Changing a minibinder against ribosomal RNA large subunit methyltransferase H

The target is ribosomal RNA large subunit methyltransferase H from Terriglobus roseus.

Target sequence: MALKVSLLAVRAGAADKAVESLAQDYLKRCGRTLPAAARTFRTEAGLLENVADERKSGATLFFIADLGGASLDSLQFADKLRSARDNGVRHVVLAIGPASGWSAEARAAADLRLSLGAMTLPHELAWLILAEQIYRASTILQGHPYHLGH

Starting binder: SETEEAFRRLVEKLVRWNKRNPEAVSERSLRQRYRRVYRIFKDGVPDLMSEEELDAYIERVIERVRRQ

A model of the two together, with the target as the first chain:
């Protein structure tokens, strides 16, 4: 059974069109091996409600990008996804919180808090970097040489 | 191109962000971040400046922002 990944964010305004296009391209390039899609929410509450709904539909892991989260490299992140898939998880959500930071509720709901090197960056760059990291993880899982040359 | 202009805008945003948050990152960490952003854009825009040109460009942006 294929594992899918969602990149979610709490975002108040529109992102730069070129940045958004690049992010979407990375997610599209994940292909059928690791189907990936992005969605934004105006509020943390809306994002958390979406995660709760996903958990009702099937085994879902909720990862949040957070300052002070586990510092994983790309191989370690790919291993998290591989382990989830092997254990029957159907959906991994990776989320970027509001500019003010995640609430205690959100942190309590998360299965993993991680950084992937994005947490001290402007929100727009964090979005792009995390999209690229998801694609990079997909290439590691399928043995594509992208990670080795980039 | 529009993608190259977006790259330049993001570099300027990152430089300004770092000026406002000097305690958050080391100079070594900053250079790694600029190179990571560069690689993302270079993948989509092969004619984007070289890595050597990138270092010079970033130094120019840093200096310009410091003078503001």
């Amino acid at each position: 059974m294929a594992l899918k990944v969602s990149l979610l964010a709490v975002r108040a305004g529109a992102a730069d069109k070129a940045v958004e296009s690049l992010a979407q391209d990375y997610l599209k390039r994940c292909g059928r091996t690791l189907p990936a899609a992005a969605r934004t929410f105006r509020t943390e509450a809306g994002l958390l409600e979406n995660v709760a709904d996903e958990r009702k539909s099937g085994a879902t892991l909720f990862f949040i990008a957070d300052l002070g989260g586990a510092s994983l490299d790309s191989l370690q992140f790919a291993d998290k996804l591989r382990s989830a898939r092997d254990n029957g998880v159907r959906h991994v959500v990776l989320a970027i919180g509001p500019a003010s930071g995640w609430s205690a509720e959100a942190r309590a709901a998360a299965d993993l808090r991680l950084s992937l090197g994005a947490m001290t960056l402007p929100h727009e760059l964090a979005w792009l970097i995390l999209a690229e990291q998801i694609y990079r993880a997909s290439t590691i899982l399928q043995g594509h040489p992208y990670h080795l040359g980039h | 191109s529009e993608t190259e202009e977006a790259f330049r805008r993001l570099v300027e945003k990152l430089v300004r962000w770092n000026k406002r948050n000097p305690e958050a990152v080391s100079e070594r960490s900053l250079r790694q971040r600029y190179r990571r952003v560069y690689r993302i854009f270079k993948d989509g825009v092969p004619d984007l400046m070289s890595e050597e040109e990138l270092d010079a460009y970033i130094e120019r942006v840093i200096e310009r922002v410091r003078r503001q």

All structures and verdicts on binding here are computed, and none has been checked by experiment.

What happens when the binder has tyrosine in place of Lys13, methionine in place of Phe41 and tryptophan in place of Asp43?

Prediction: This mutant is expected to be a weaker binder. In the parent sequence, Lys13 and Asp43 form salt bridges with target Glu124 and Arg29, while Phe41 rests against target Leu22 and Leu128. The mutant cannot be placed reliably, but losing both charge pairs is a plausible cost.

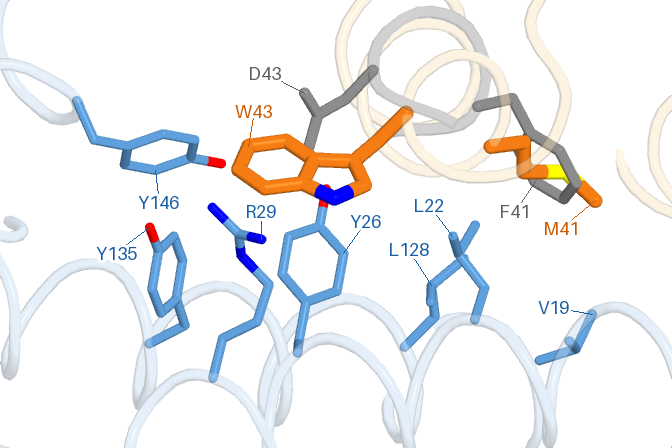
Tryptophan in place of Asp43 and methionine in place of Phe41 (old side chains gray, new orange), with target Leu22, Tyr26, Arg29 and Leu128 in blue. Each close-up shows one of several predicted models, with close polar atoms joined by dashes; a bond that most other predictions lack is treated as absent in the text.

What about glutamate in place of Asp43?

Prediction: Binding is expected to stay about the same, so aspartate remains. Both acids hydrogen-bond to target Tyr26 and pair with target Arg29, and the extra length adds nothing evident.

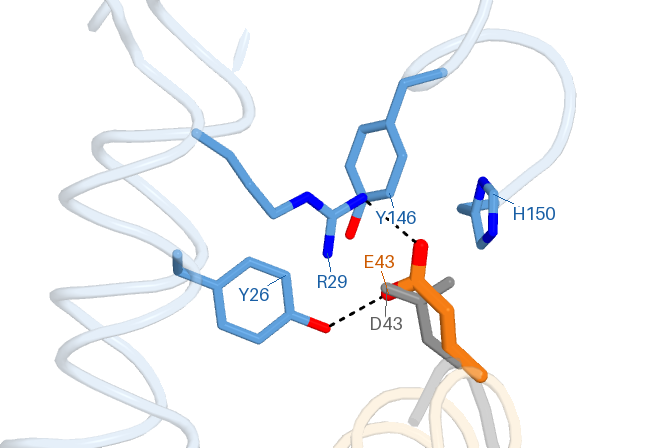
Glutamate in place of Asp43, beside target Tyr26 and Arg29.

How does lysine in place of Leu14 fare?

Prediction: A weaker binder is expected. Leu14, on the binder's first helix, sits against target Leu125. The mutant has no dependable pose, probably because a charged group suits this greasy contact poorly.

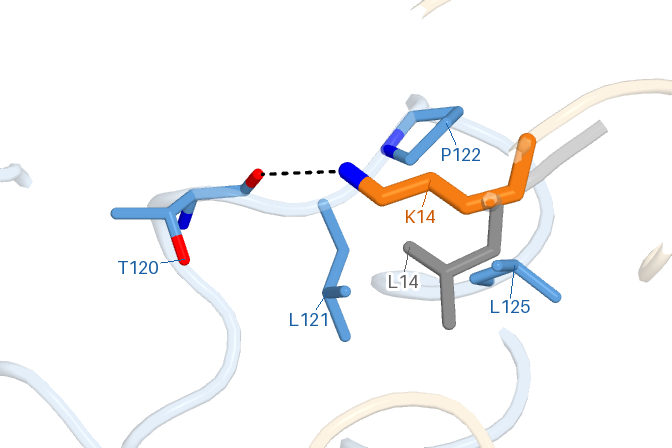
Lysine in place of Leu14, with target Pro122 and Leu125.

What does tyrosine in place of Arg33 do?

Prediction: The mutant is expected to be a stronger binder and becomes the parent sequence. Arg33, on the second helix, hydrogen-bonds to target Thr120 and leans on target Leu121. Tyrosine keeps the leucine contact but bonds to the backbone of target Leu116, and its rigid ring may fit this loop better. Elsewhere, binder Val25 meets target Met119, while binder Leu10 eases away from target Val19 and Leu125.

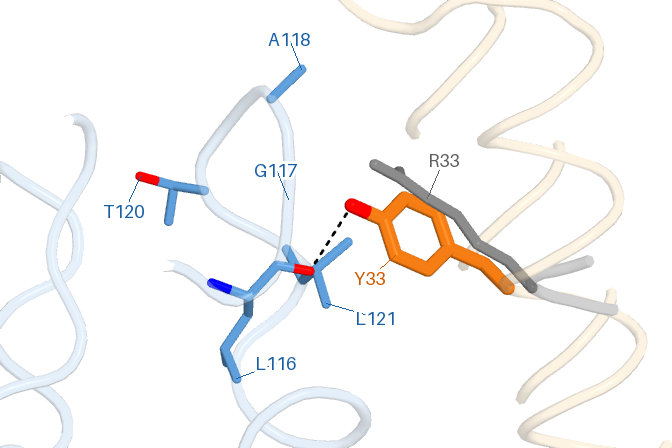
Tyrosine in place of Arg33, with target Leu116, Thr120 and Leu121.

What follows from methionine in place of Trp17 and arginine in place of Val37?

Prediction: Expect a much weaker binder. Trp17 covers target Met119, Thr120 and Pro122, and Val37 touches target Leu125. No trustworthy pose emerges, and either losing the ring or crowding a charge against the leucine could be responsible.

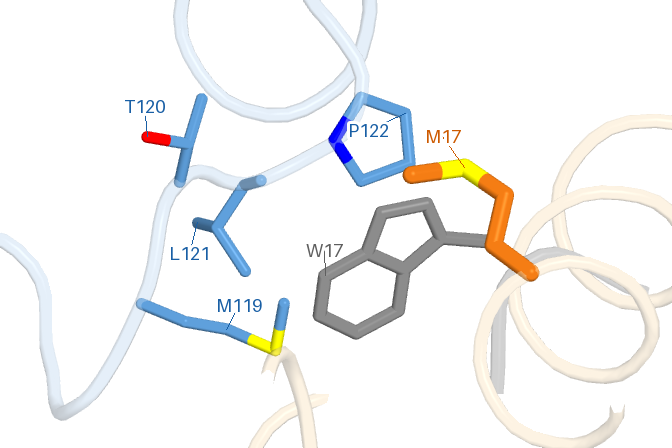
Methionine in place of Trp17, overlaid on the parent's pose by target Met119, Thr120 and Pro122.

And serine in place of Thr3?

Prediction: Expected binding is essentially unchanged, and threonine stays. Thr3 has no lasting contact, and serine only grazes target Ala18, suggesting a peripheral position. Binder Trp17 and Val25 lose touch with target Met119 at no apparent cost.

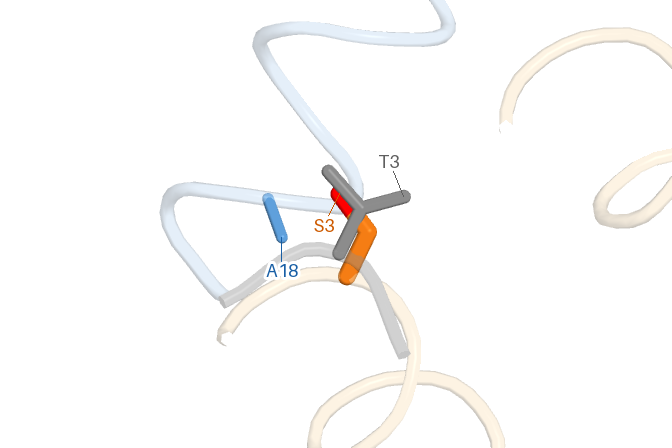
Serine in place of Thr3, near target Ala18.

What comes of phenylalanine in place of Tyr33 and tyrosine in place of Phe41?

Prediction: The pair is expected to give a weaker binder. One change removes the hydroxyl that can bond to the backbone of target Leu116, and the other adds a hydroxyl where Phe41 meets target Leu22 and Leu128. With the pose uncertain, either might be at fault.

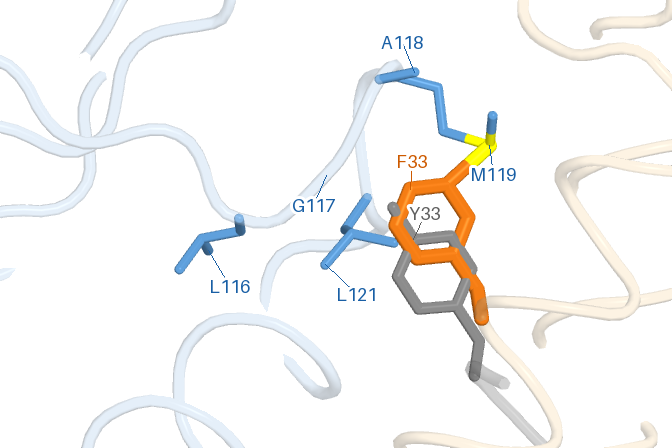
Phenylalanine in place of Tyr33, with target Leu116 and Leu121.

How about lysine in place of Leu10?

Prediction: This is expected to be a far weaker binder. Leu10 only brushes target Val19, Glu124, Leu125 and Leu128, and the mutant has no reliable placement. The mostly nonpolar patch may disfavor a charge, though such light contacts hardly explain so large a drop.

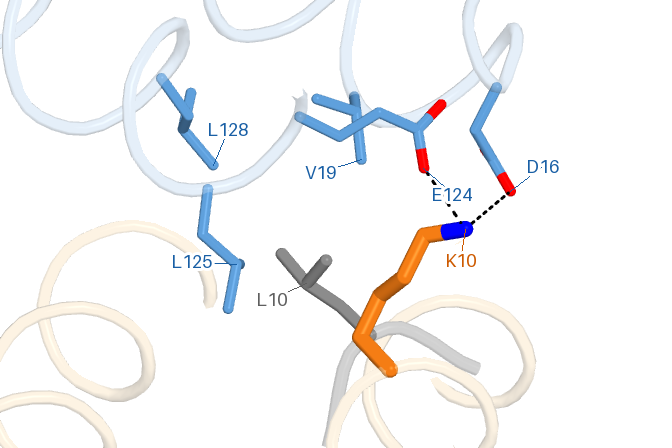
Lysine in place of Leu10, with target Val19, Glu124 and Leu125.

What if the binder carries proline in place of Thr3, glutamate in place of Lys13 and tyrosine in place of Phe41?

Prediction: Weaker binding is expected. The pose is unresolved, and each change is suspect: glutamate could repel target Glu124, the partner of Lys13, proline may disturb the first helix, and tyrosine brings polarity toward target Leu22 and Leu128.

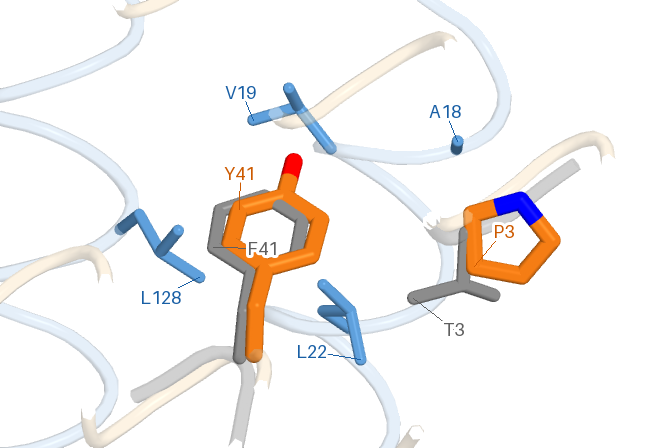
Tyrosine in place of Phe41 and proline in place of Thr3, with target Ala18, Leu22 and Leu128.

What is the effect of proline in place of Ile40?

Prediction: A much weaker binder is expected. Ile40 nestles among target Leu22, Tyr26, Leu128, Ile129 and Glu132, and its backbone hydrogen-bonds to that tyrosine. Proline probably sacrifices packing and distorts the second helix, though no convincing pose confirms this.

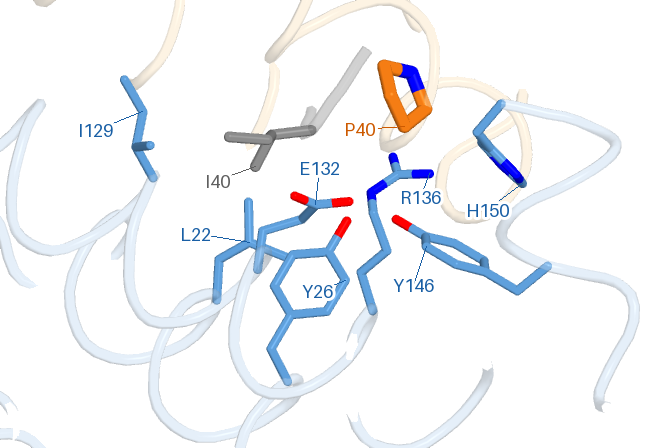
Proline in place of Ile40, overlaid on the parent's pose by target Tyr26, Ile129 and Glu132.

How do leucine in place of Val25 and alanine in place of Gly44 fare?

Prediction: The mutant is expected to be a much stronger binder, and both changes join the parent sequence. In a binder loop, Leu25 trades valine's packing against target Met119 for a light touch on target Leu121. Ala44 grazes target Leu22, where glycine had no steady contact. Binder Leu10 and Tyr33 gain packing against target Leu125 and Ile129 respectively, while binder Trp17 and Ile40 shed some contacts. These shifts do not clearly explain the gain, although alanine may steady the second helix.

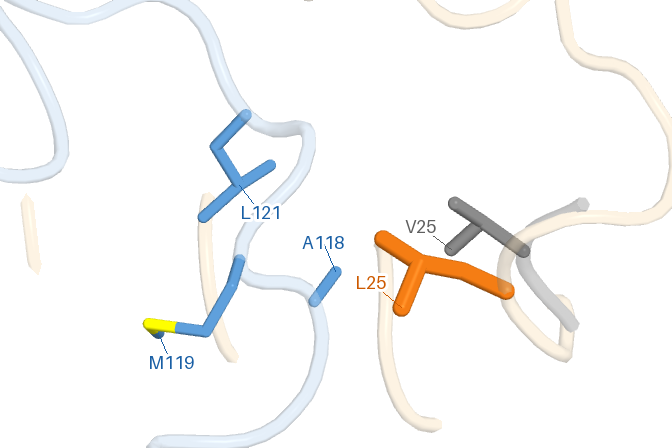
Leucine in place of Val25, with target Met119 and Leu121.

What about lysine in place of Tyr33, serine in place of Val37 and phenylalanine in place of Ile40?

Prediction: Together they are expected to make a far weaker binder. The original residues form a stripe along the second helix that meets target Leu121, Leu125, Leu128 and Ile129. Added charge, polarity and bulk plausibly spoil that fit, and the mutant finds no clear pose.

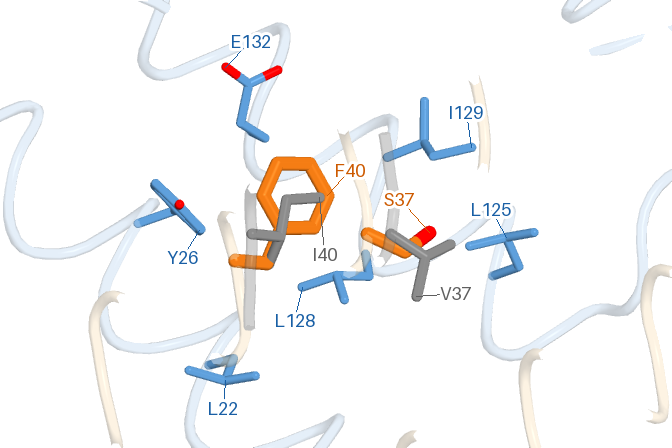
Phenylalanine in place of Ile40 and serine in place of Val37, with target Tyr26, Leu125 and Leu128.

What does leucine in place of Trp17 do?

Prediction: Binding is expected to weaken. Tryptophan lies across target Thr120, Leu121 and Pro122 and hydrogen-bonds to the threonine's backbone. Leucine reaches only target Met119 and Pro122. Despite some contacts gained elsewhere, this loop seems to prefer a flat ring.

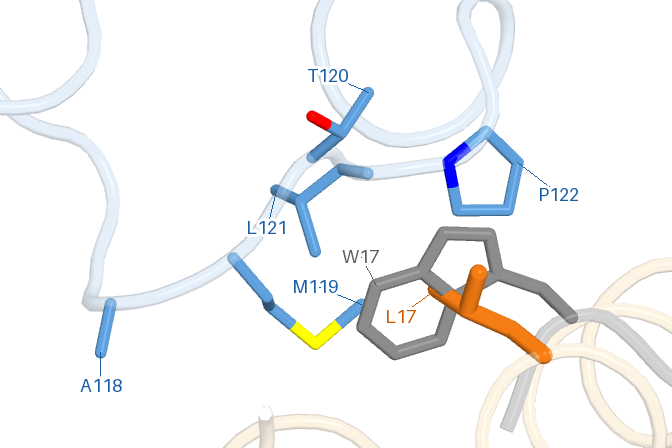
Leucine in place of Trp17, with target Met119, Thr120 and Pro122.

What happens with tryptophan in place of Glu2, glutamate in place of Leu10 and phenylalanine in place of Trp17?

Prediction: This mutant is expected to be a much weaker binder. Glu2 merely skims target Ala18, but Leu10 presses against target Glu124 and Leu125, where an acid may be repelled. Phenylalanine also lacks tryptophan's hydrogen-bond donor. The pose is uncertain, and the effects cannot be separated.

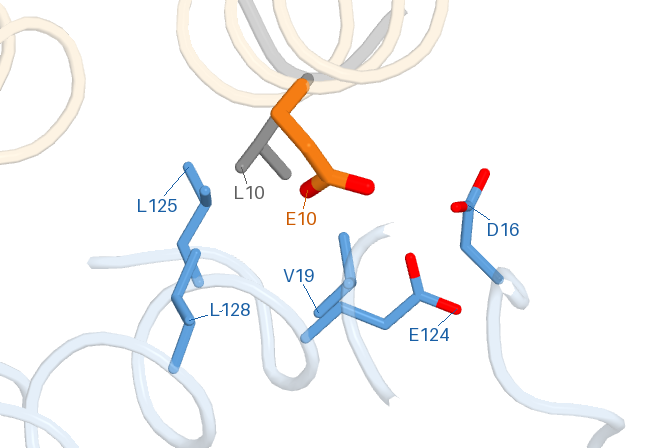
Glutamate in place of Leu10, with target Asp16, Glu124 and Leu125.

How about glutamate in place of Arg9, lysine in place of Leu10 and glutamate in place of Arg36?

Prediction: A far weaker binder is expected. The salt bridge from Arg9 to target Asp16 gives way to neighboring negative charges, and Glu36 retains little of arginine's contact with target Ile129. Lys10 does form salt bridges with target Asp16 and Glu124, but these apparently cannot compensate.

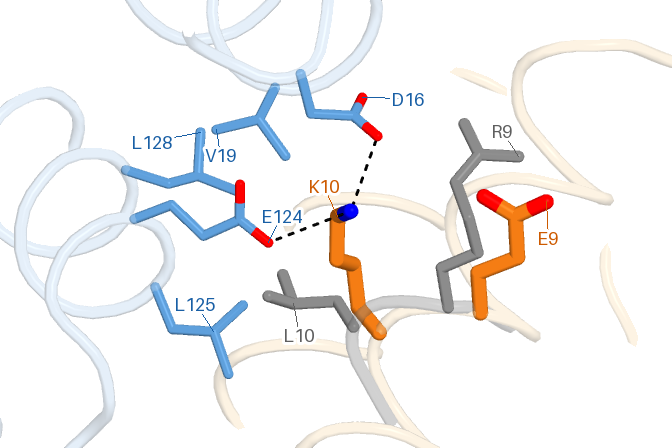
Lysine in place of Leu10 and glutamate in place of Arg9, with target Asp16 and Glu124.

What comes of histidine in place of Trp17, glutamate in place of Asp43 and alanine in place of Leu54?

Prediction: The result is expected to be a stronger binder and becomes the parent sequence. His17 keeps a ring against target Thr120, Leu121 and Pro122, without tryptophan's hydrogen bond. Asp43 by now only brushes target Tyr26 and His150, whereas Glu43 restores the hydrogen bond to that tyrosine and the salt bridge to target Arg29. Position 54, on the third helix, makes no steady contact either way. Glutamate's reach may help, but it was neutral earlier, and no single change can be credited.

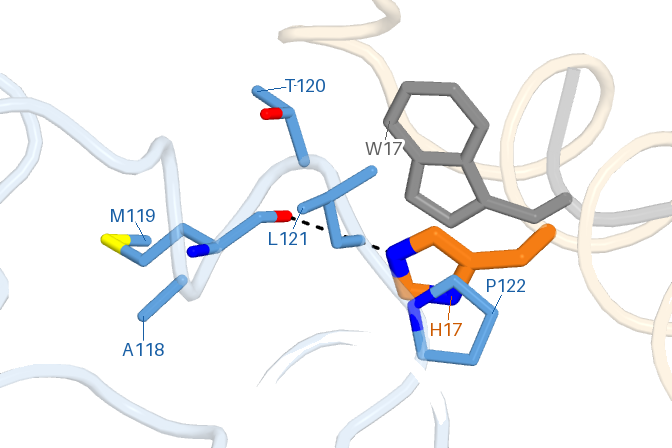
Histidine in place of Trp17, with target Thr120, Leu121 and Pro122.

What does tryptophan in place of Ala6 do?

Prediction: It is expected to yield a much weaker binder. Ala6 sits just within reach of target Asp16 and Ala18. The mutant lacks a credible pose, perhaps because there is no room for so large a ring.

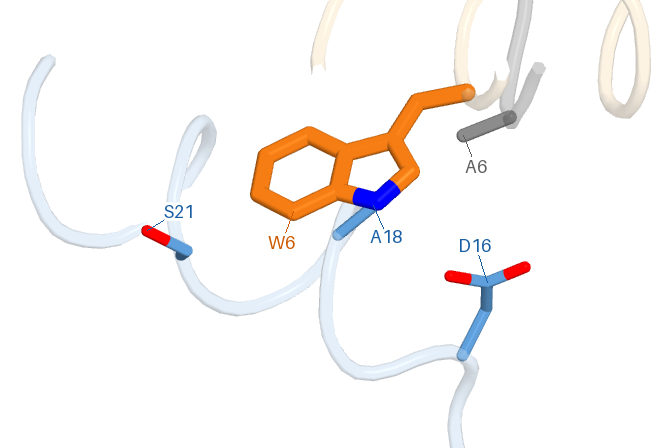
Tryptophan in place of Ala6, with target Asp16, Ala18 and Ser21.

The best design carries His17, Leu25, Tyr33, Glu43, Ala44 and Ala54. Its interface is modelled with confidence, and it is expected to be a much stronger binder than the starting one.

Final binder: SETEEAFRRLVEKLVRHNKRNPEALSERSLRQYYRRVYRIFKEAVPDLMSEEEADAYIERVIERVRRQ

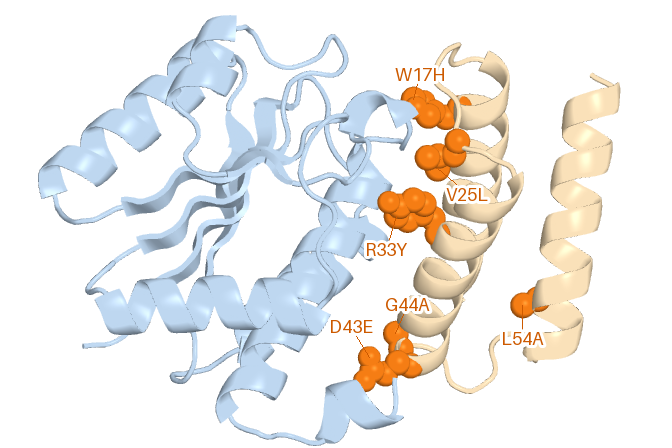
The final complex, with the target pale blue, the binder pale orange and the changed side chains as orange spheres.

The predictions favor a nonpolar center, with binder Leu10, Leu14 and Val37 around target Leu125, and binder Ile40 and Phe41 against target Leu128. Along the target loop from Leu116 to Pro122, they favor rings with polar groups: tyrosine at binder position 33, and histidine or tryptophan at 17. Binder Leu25 and Ala44 are favored as a pair. Matching charges line the edges, where binder Arg9, Lys13 and Glu43 meet target Asp16, Glu124 and Arg29 respectively.

The predictions argue against lysine at binder positions 10 and 14, proline at 40 and tryptophan at 6. Removing or reversing the edge charges also looks unfavorable, though that is seen only alongside other changes.